# Fitting a nanobody to Na(+)-translocating NADH-quinone reductase subunit B

The nanobody covers a charged loop, the neighbouring strands and the end of a helix on Na(+)-translocating NADH-quinone reductase subunit B from Vibrio. All structures and binding changes here are computed, not measured.

Target sequence, possibly a single domain: MELQIESLEGGIYLAYSVDGEDRMLLRDRKHDPLKFQSLCQAKEHFKDENYHSACLVHLSAYDEMCGENIAAGIPLKTELQWF

Starting nanobody: EVQLVESGGGLVQAGGSLRLFCAASGFTVSDYAMAWLRQAPGKRREWVADILDDGTTGYADSVKDRFTISRDNAKNTVSLQMNSLKPEDTAIYFCARGYVDPNTGTIIHEGEAGYWGQGTQVTVSS

Folding the sequences together gives this model.
Amino acid sequence: MELQIESLEGGIYLAYSVDGEDRMLLRDRKHDPLKFQSLCQAKEHFKDENYHSACLVHLSAYDEMCGENIAAGIPLKTELQWF
Amino acid sequence: EVQLVESGGGLVQAGGSLRLFCAASGFTVSDYAMAWLRQAPGKRREWVADILDDGTTGYADSVKDRFTISRDNAKNTVSLQMNSLKPEDTAIYFCARGYVDPNTGTIIHEGEAGYWGQGTQVTVSS
Repeated sequence: MELQIESLEGGIYLAYSVDGEDRMLLRDRKHDPLKFQSLCQAKEHFKDENYHSACLVHLSAYDEMCGENIAAGIPLKTELQWF
Repeated sequence: EVQLVESGGGLVQAGGSLRLFCAASGFTVSDYAMAWLRQAPGKRREWVADILDDGTTGYADSVKDRFTISRDNAKNTVSLQMNSLKPEDTAIYFCARGYVDPNTGTIIHEGEAGYWGQGTQVTVSS
């Protein structure tokens, strides 16, 4: 199982568990999405979990890296050395 | 061995209702978080609803107020009442087992093939 951290507008991060093609937003017992204000906060939350790998997903970061003529909707993935 | 068997799917007109059932064997449904997921053609499987071990329920925004998840501990089953069905509800519906991580309070859905049934097709015609 892989952990994906998704960077959103406004400095908010969401977390997903990924198993093959299934991508599930992680929520607390109240069914509220887990929201983090930083990668450091997210790392601390998941540091003792049994995920195989972690990555950061940026849609807007791909646009910044590629400049003009970017294929919108292709997320940039960056491996995180958390596990 | 853990097994989940979905049933109750079918063809229904928009605005209609269906009730899905998930029969579990090899474990007690009230000890876990149980979920319904669905997969439309060409799309990823998406979460629809779950019911936690303490009975707390949650729903995706797209089905909120139309779908109701419930659990029958005596029959070891989970059900999904689907009302006011729309064509976009057309999908294969799957029952899934999960749990609440005791360290983080995070709801975890288990994605192992052994815990996912064959699914039941729901088709909503306009």

Numbering is sequential along each chain, and mutations are always in the binder. Each design builds on the baseline, the best design so far.

## The central loop and neighbouring strands

D50Y replaces a CDR2 aspartate that hydrogen-bonds to target H31 and rests against it. In silico, affinity falls far below the baseline. No reliable pose emerges, but tyrosine is probably too bulky for this polar contact.

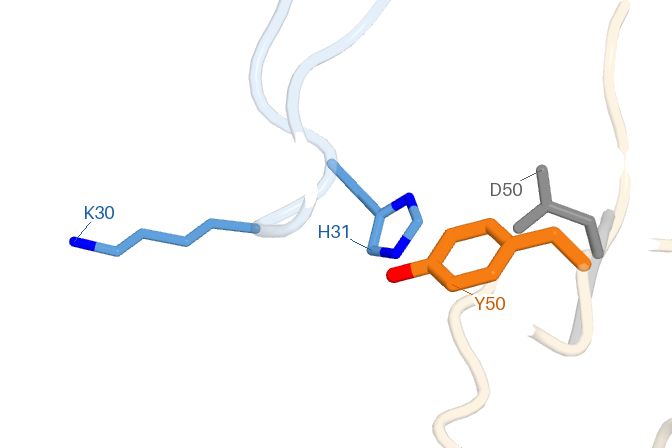
D50Y beside target K30 and H31, with the old side chain gray, the new one orange and target residues blue. Here and below, any dashes link polar atoms that lie close in one sampled model; some don't hold up in repeat predictions, and the text doesn't count them.

I107A/G111L changes two CDR3 residues: I107 pairs its backbone with target R27 and leans on target D28 and H31, while G111 grazes target D19. Predicted binding deteriorates. Without a dependable pose, lost isoleucine packing is only a possible cause.

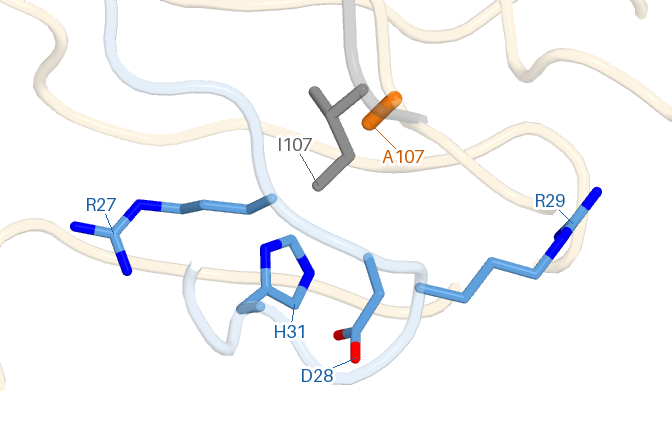
I107A near target R27, D28, R29 and H31.

I107Y puts a ring in place of the same loop-packing isoleucine. Once it is made, the modelled interaction is weakened. The pose is uncertain; the ring may not fit against the loop.

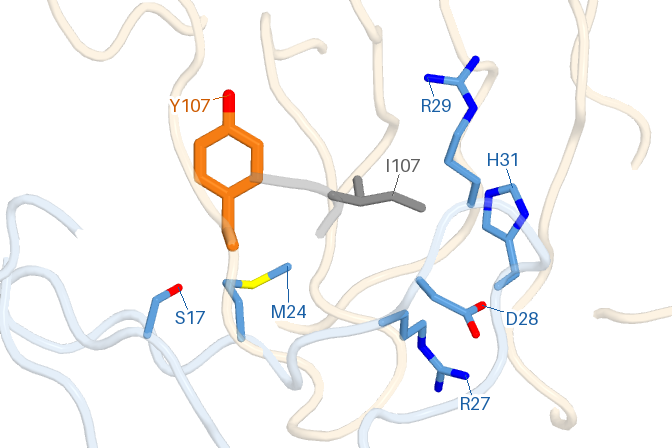
I107Y laid onto the earlier design's pose, near target R27, D28, R29 and H31.

H109I/G111L alters two marginal contacts, H109 with target M1 and M24, and G111 with target D19. Computed affinity improves, and this becomes the baseline. Binder L111 now lies against target D19, D22 and M24, while binder I109 only brushes target M1. Leucine plausibly fills space that glycine leaves empty, though neither mutation is tested alone.

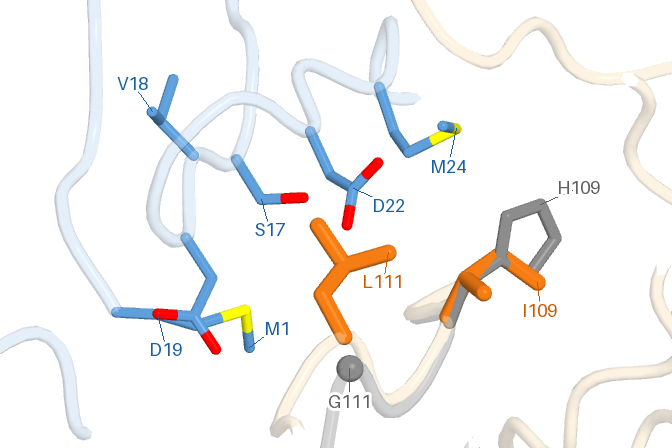
H109I/G111L beside target M1, D19, D22 and M24.

V100Q/I107V changes a valine resting on target R29 and shortens the isoleucine, which now contacts target D28, R29 and H31. Predicted binding deteriorates sharply. No trustworthy pose is available, and either mutation could disturb nonpolar packing around the arginine.

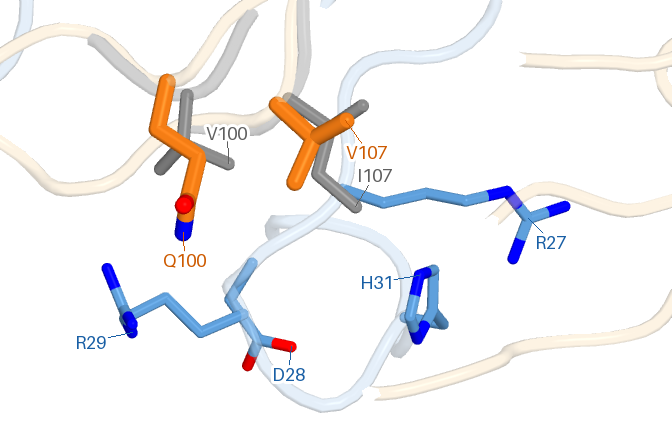
V100Q/I107V near target R27, D28, R29 and H31.

D50F removes the aspartate's hydrogen bond to target H31. With this change, the modelled interaction is severely undermined. The pose is unresolved, but both aromatics fare badly here, suggesting a need for a small polar residue.

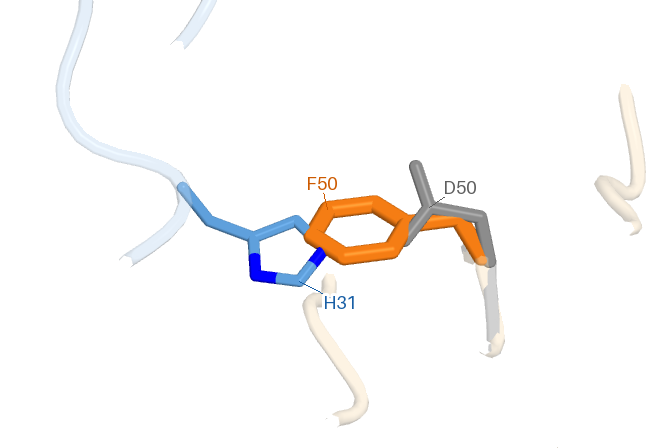
D50F laid onto the earlier design's pose, beside target H31.

L111F enlarges the leucine lying on target D19, D22 and M24. In silico, affinity declines. Phenylalanine keeps those partners, but binder L37 loses target M24, and the backbone of binder E112 loses its hydrogen bond to target D19. The ring may nudge its neighbours out of place.

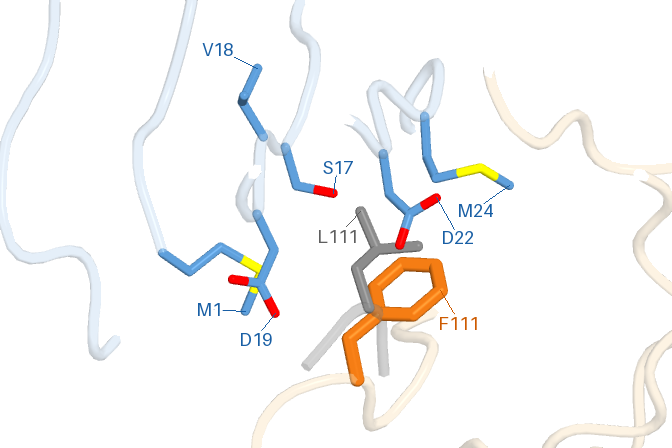
L111F beside target D19, D22 and M24.

D53S/G58L replaces an aspartate salt-bridged to target R29 and a glycine just within reach of target H31. Predicted binding drops steeply. With no convincing pose, lost charge pairing and crowding by leucine both remain candidates.

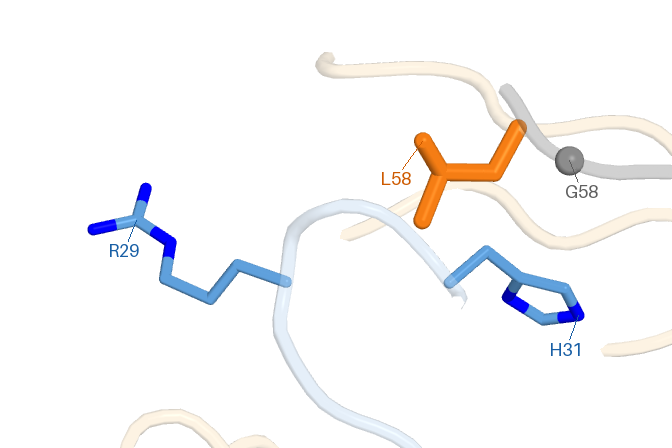
G58L near target R29 and H31.

## From the helix edge across to the strands

T104N/G105E changes T104, which contacts target H45 and hydrogen-bonds to target E49, and G105, whose backbone pairs with that of target R29. With both in place, the modelled interaction is strengthened, and the pair is carried forward. Binder N104 keeps the hydrogen bond and adds one to the backbone of target H45. Binder E105 keeps the backbone pairing and adds a salt bridge to target R29. Either addition could explain the gain.

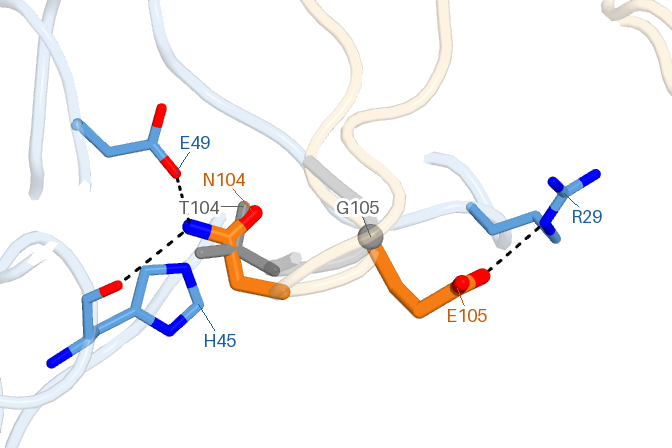
T104N/G105E beside target R29, H45 and E49.

E105D shortens the glutamate paired with target R29. Computed affinity is on par with the baseline, which keeps glutamate. Both the backbone bond and the salt bridge survive, so charge seems to matter more than reach.

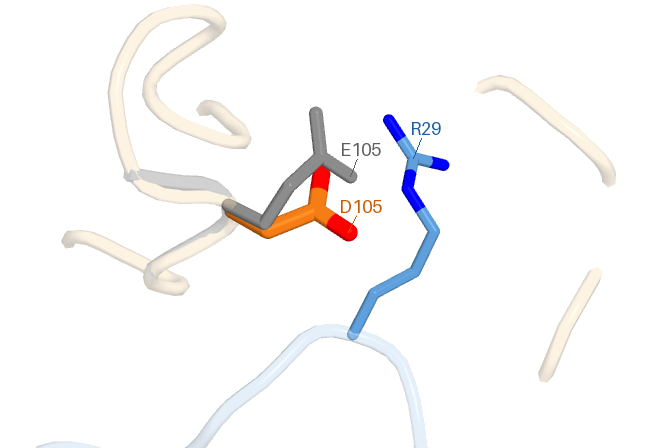
E105D beside target R29.

L111V trims the leucine spanning target D19, D22 and M24. Predicted binding deteriorates. Of those partners, valine retains only D19, so it is probably too short to cover the strands.

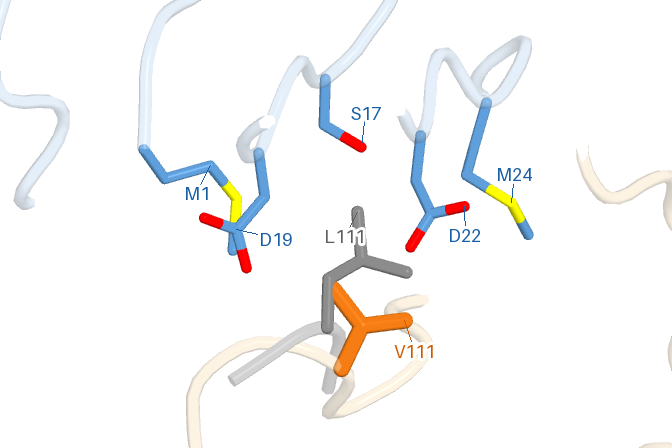
L111V near target D19, D22 and M24.

D101S replaces an aspartate close to the likewise negative target E49. Once it is made, the modelled interaction is strengthened, giving a new baseline. Serine hydrogen-bonds to that glutamate, and binder N103 gains hydrogen bonds to target E49 and the backbone of target D48. Swapping repulsion for a donor probably lets this stretch of CDR3 settle.

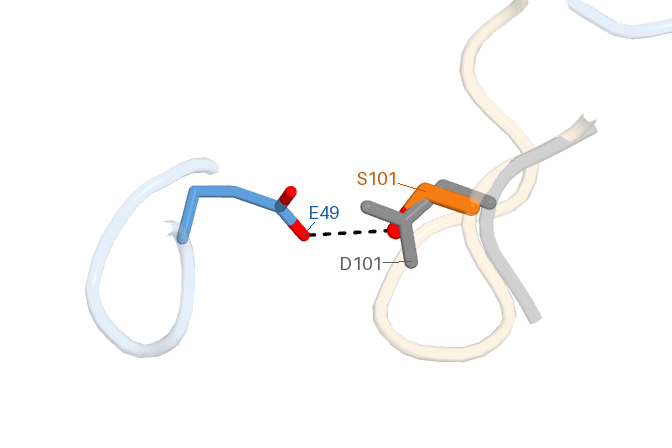
D101S beside target E49.

## CDR2 and CDR3 along the loop and its flanks

G58H/S101G changes the glycine skimming target H31 and the serine bonded to target E49. In silico, affinity declines steeply. Binder H58 meets target H31 and hydrogen-bonds to the backbone of target R29, but the serine's bond disappears, binder L52 loses target H31, and binder N103 loses its bond to target D48. These losses may outweigh the gains, though blame cannot be assigned to one mutation.

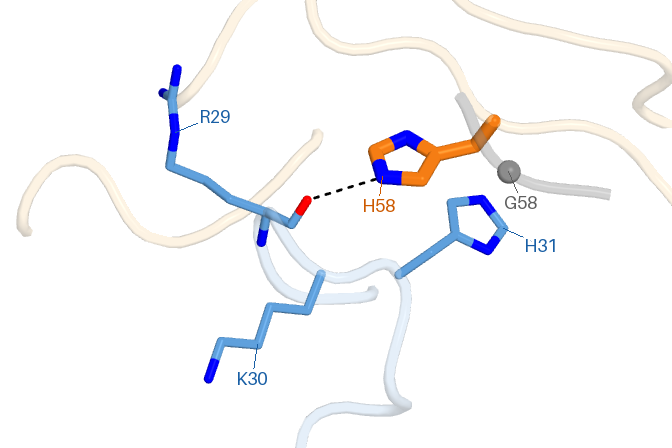
G58H beside target R29, K30 and H31.

T106V/L111H replaces a threonine that sits on target L26 and L34 and hydrogen-bonds to target H45, along with the leucine now on target D22 and M24. Predicted binding weakens. Valine keeps the packing without the hydrogen bond, and binder N104 loses its bond to target E49. Histidine still covers the strands, so the cost could lie in its polarity or in the missing bonds.

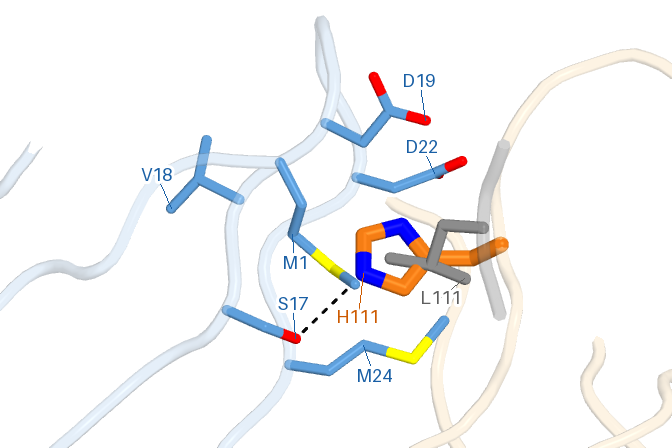
L111H beside target D19, D22 and M24.

L52F/I109L alters a leucine set against target R29 and H31 and an isoleucine that hardly reaches target M1. With both made, the modelled interaction is badly undermined. No pose can be trusted; crowding by phenylalanine is plausible but not isolated.

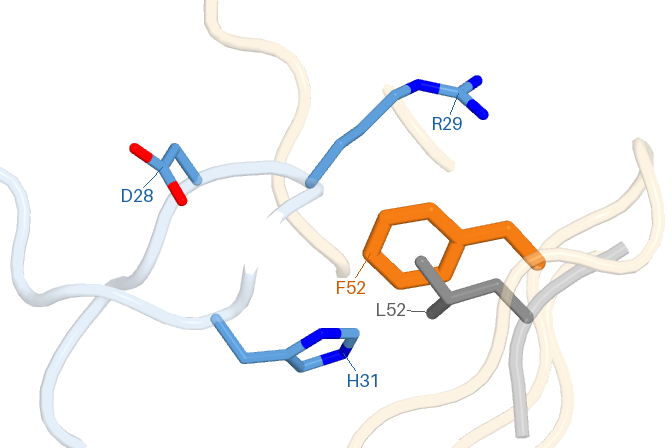
L52F near target D28, R29 and H31.

I107R replaces the isoleucine nestled against target D28, R29 and H31. Computed affinity falls far below the baseline. There is no reliable geometry to inspect, but a long cation probably suits this arginine-bearing loop poorly.

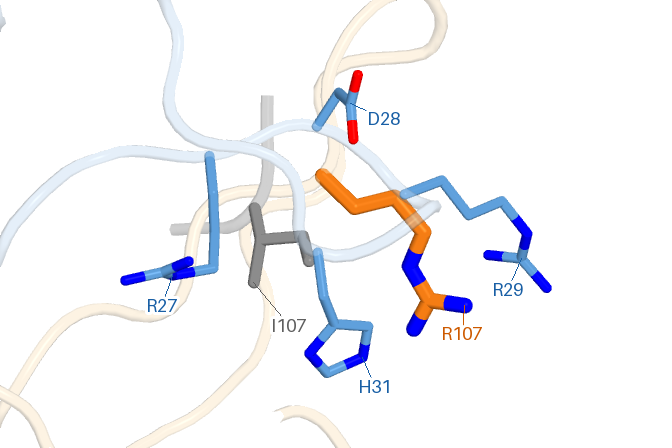
I107R near target R27, D28, R29 and H31.

I107V/I108L shortens that same isoleucine and reshapes its neighbour, which lightly touches target L26 and Y51. Predicted binding deteriorates. Binder V107 keeps the backbone bond to target R27 but loses its side-chain packing, while binder L108 stays peripheral. The lost packing is a likely contributor, although the two effects are not separated.

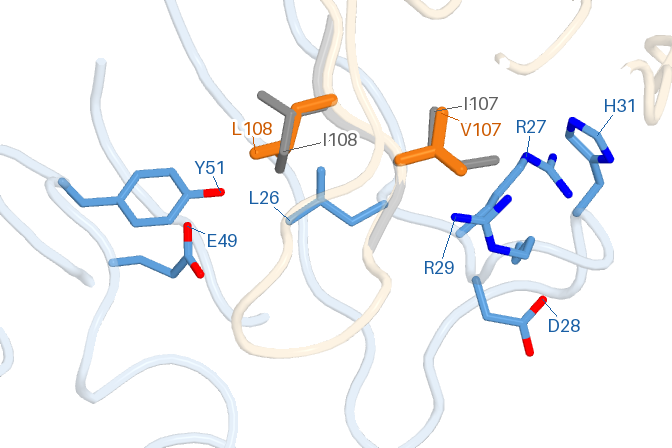
I107V/I108L near target L26, R27, D28, R29, H31 and Y51.

S101H/L111R replaces the serine bonded to target E49 and the leucine covering target D22 and M24. After these changes, the modelled interaction is weaker. Arginine forms salt bridges with target D19 and D22, but histidine merely rests on target E49, and binder N103 loses its bonds to target D48 and E49. The new ion pairs may not repay that loss and the cost of shedding water.

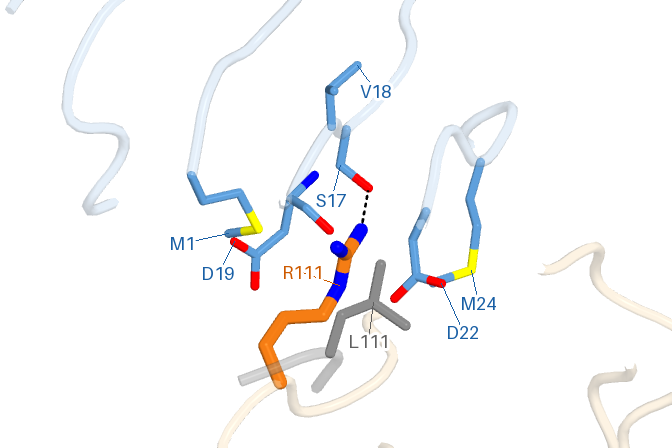
L111R beside target S17, D19, D22 and M24.

## The interface as a whole

The best design carries D101S/T104N/G105E/H109I/G111L and is predicted to bind far better than the start, with moderate confidence in its modelled interface.

Its sequence: EVQLVESGGGLVQAGGSLRLFCAASGFTVSDYAMAWLRQAPGKRREWVADILDDGTTGYADSVKDRFTISRDNAKNTVSLQMNSLKPEDTAIYFCARGYVSPNNETIIIELEAGYWGQGTQVTVSS

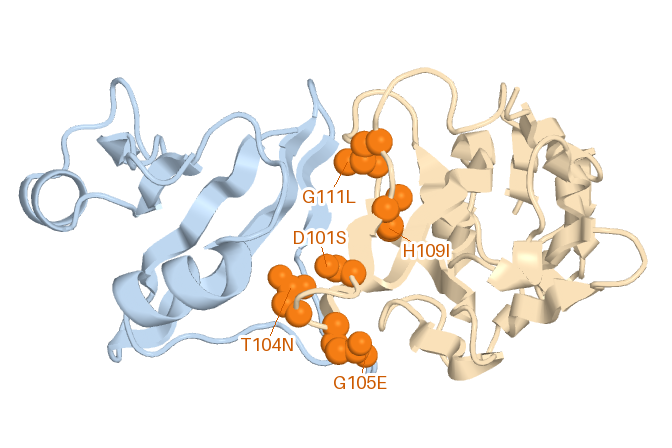
The whole final complex, with the target pale blue, the binder pale orange and side chains that differ from the start as orange spheres.

The predictions favor a binder that surrounds target R29 with acids at 53, 54 and 105, where either glutamate or aspartate serves, and with aliphatic packing from its L52, V100 and I107. Backbone hydrogen bonds from binder 105 and 107 hold the loop, and binder D50 engages target H31.

Toward target H45, D48 and E49, they favor small, neutral hydrogen-bonding residues: binder S101, N103, N104 and T106. Over target D22 and M24, leucine at binder 111 does better than shorter valine or bulkier phenylalanine.

They disfavor aromatics at binder 50, an acid at 101 and every tested replacement of I107. Larger residues at binder 52 and 58 also look risky, though that evidence comes only from paired mutations.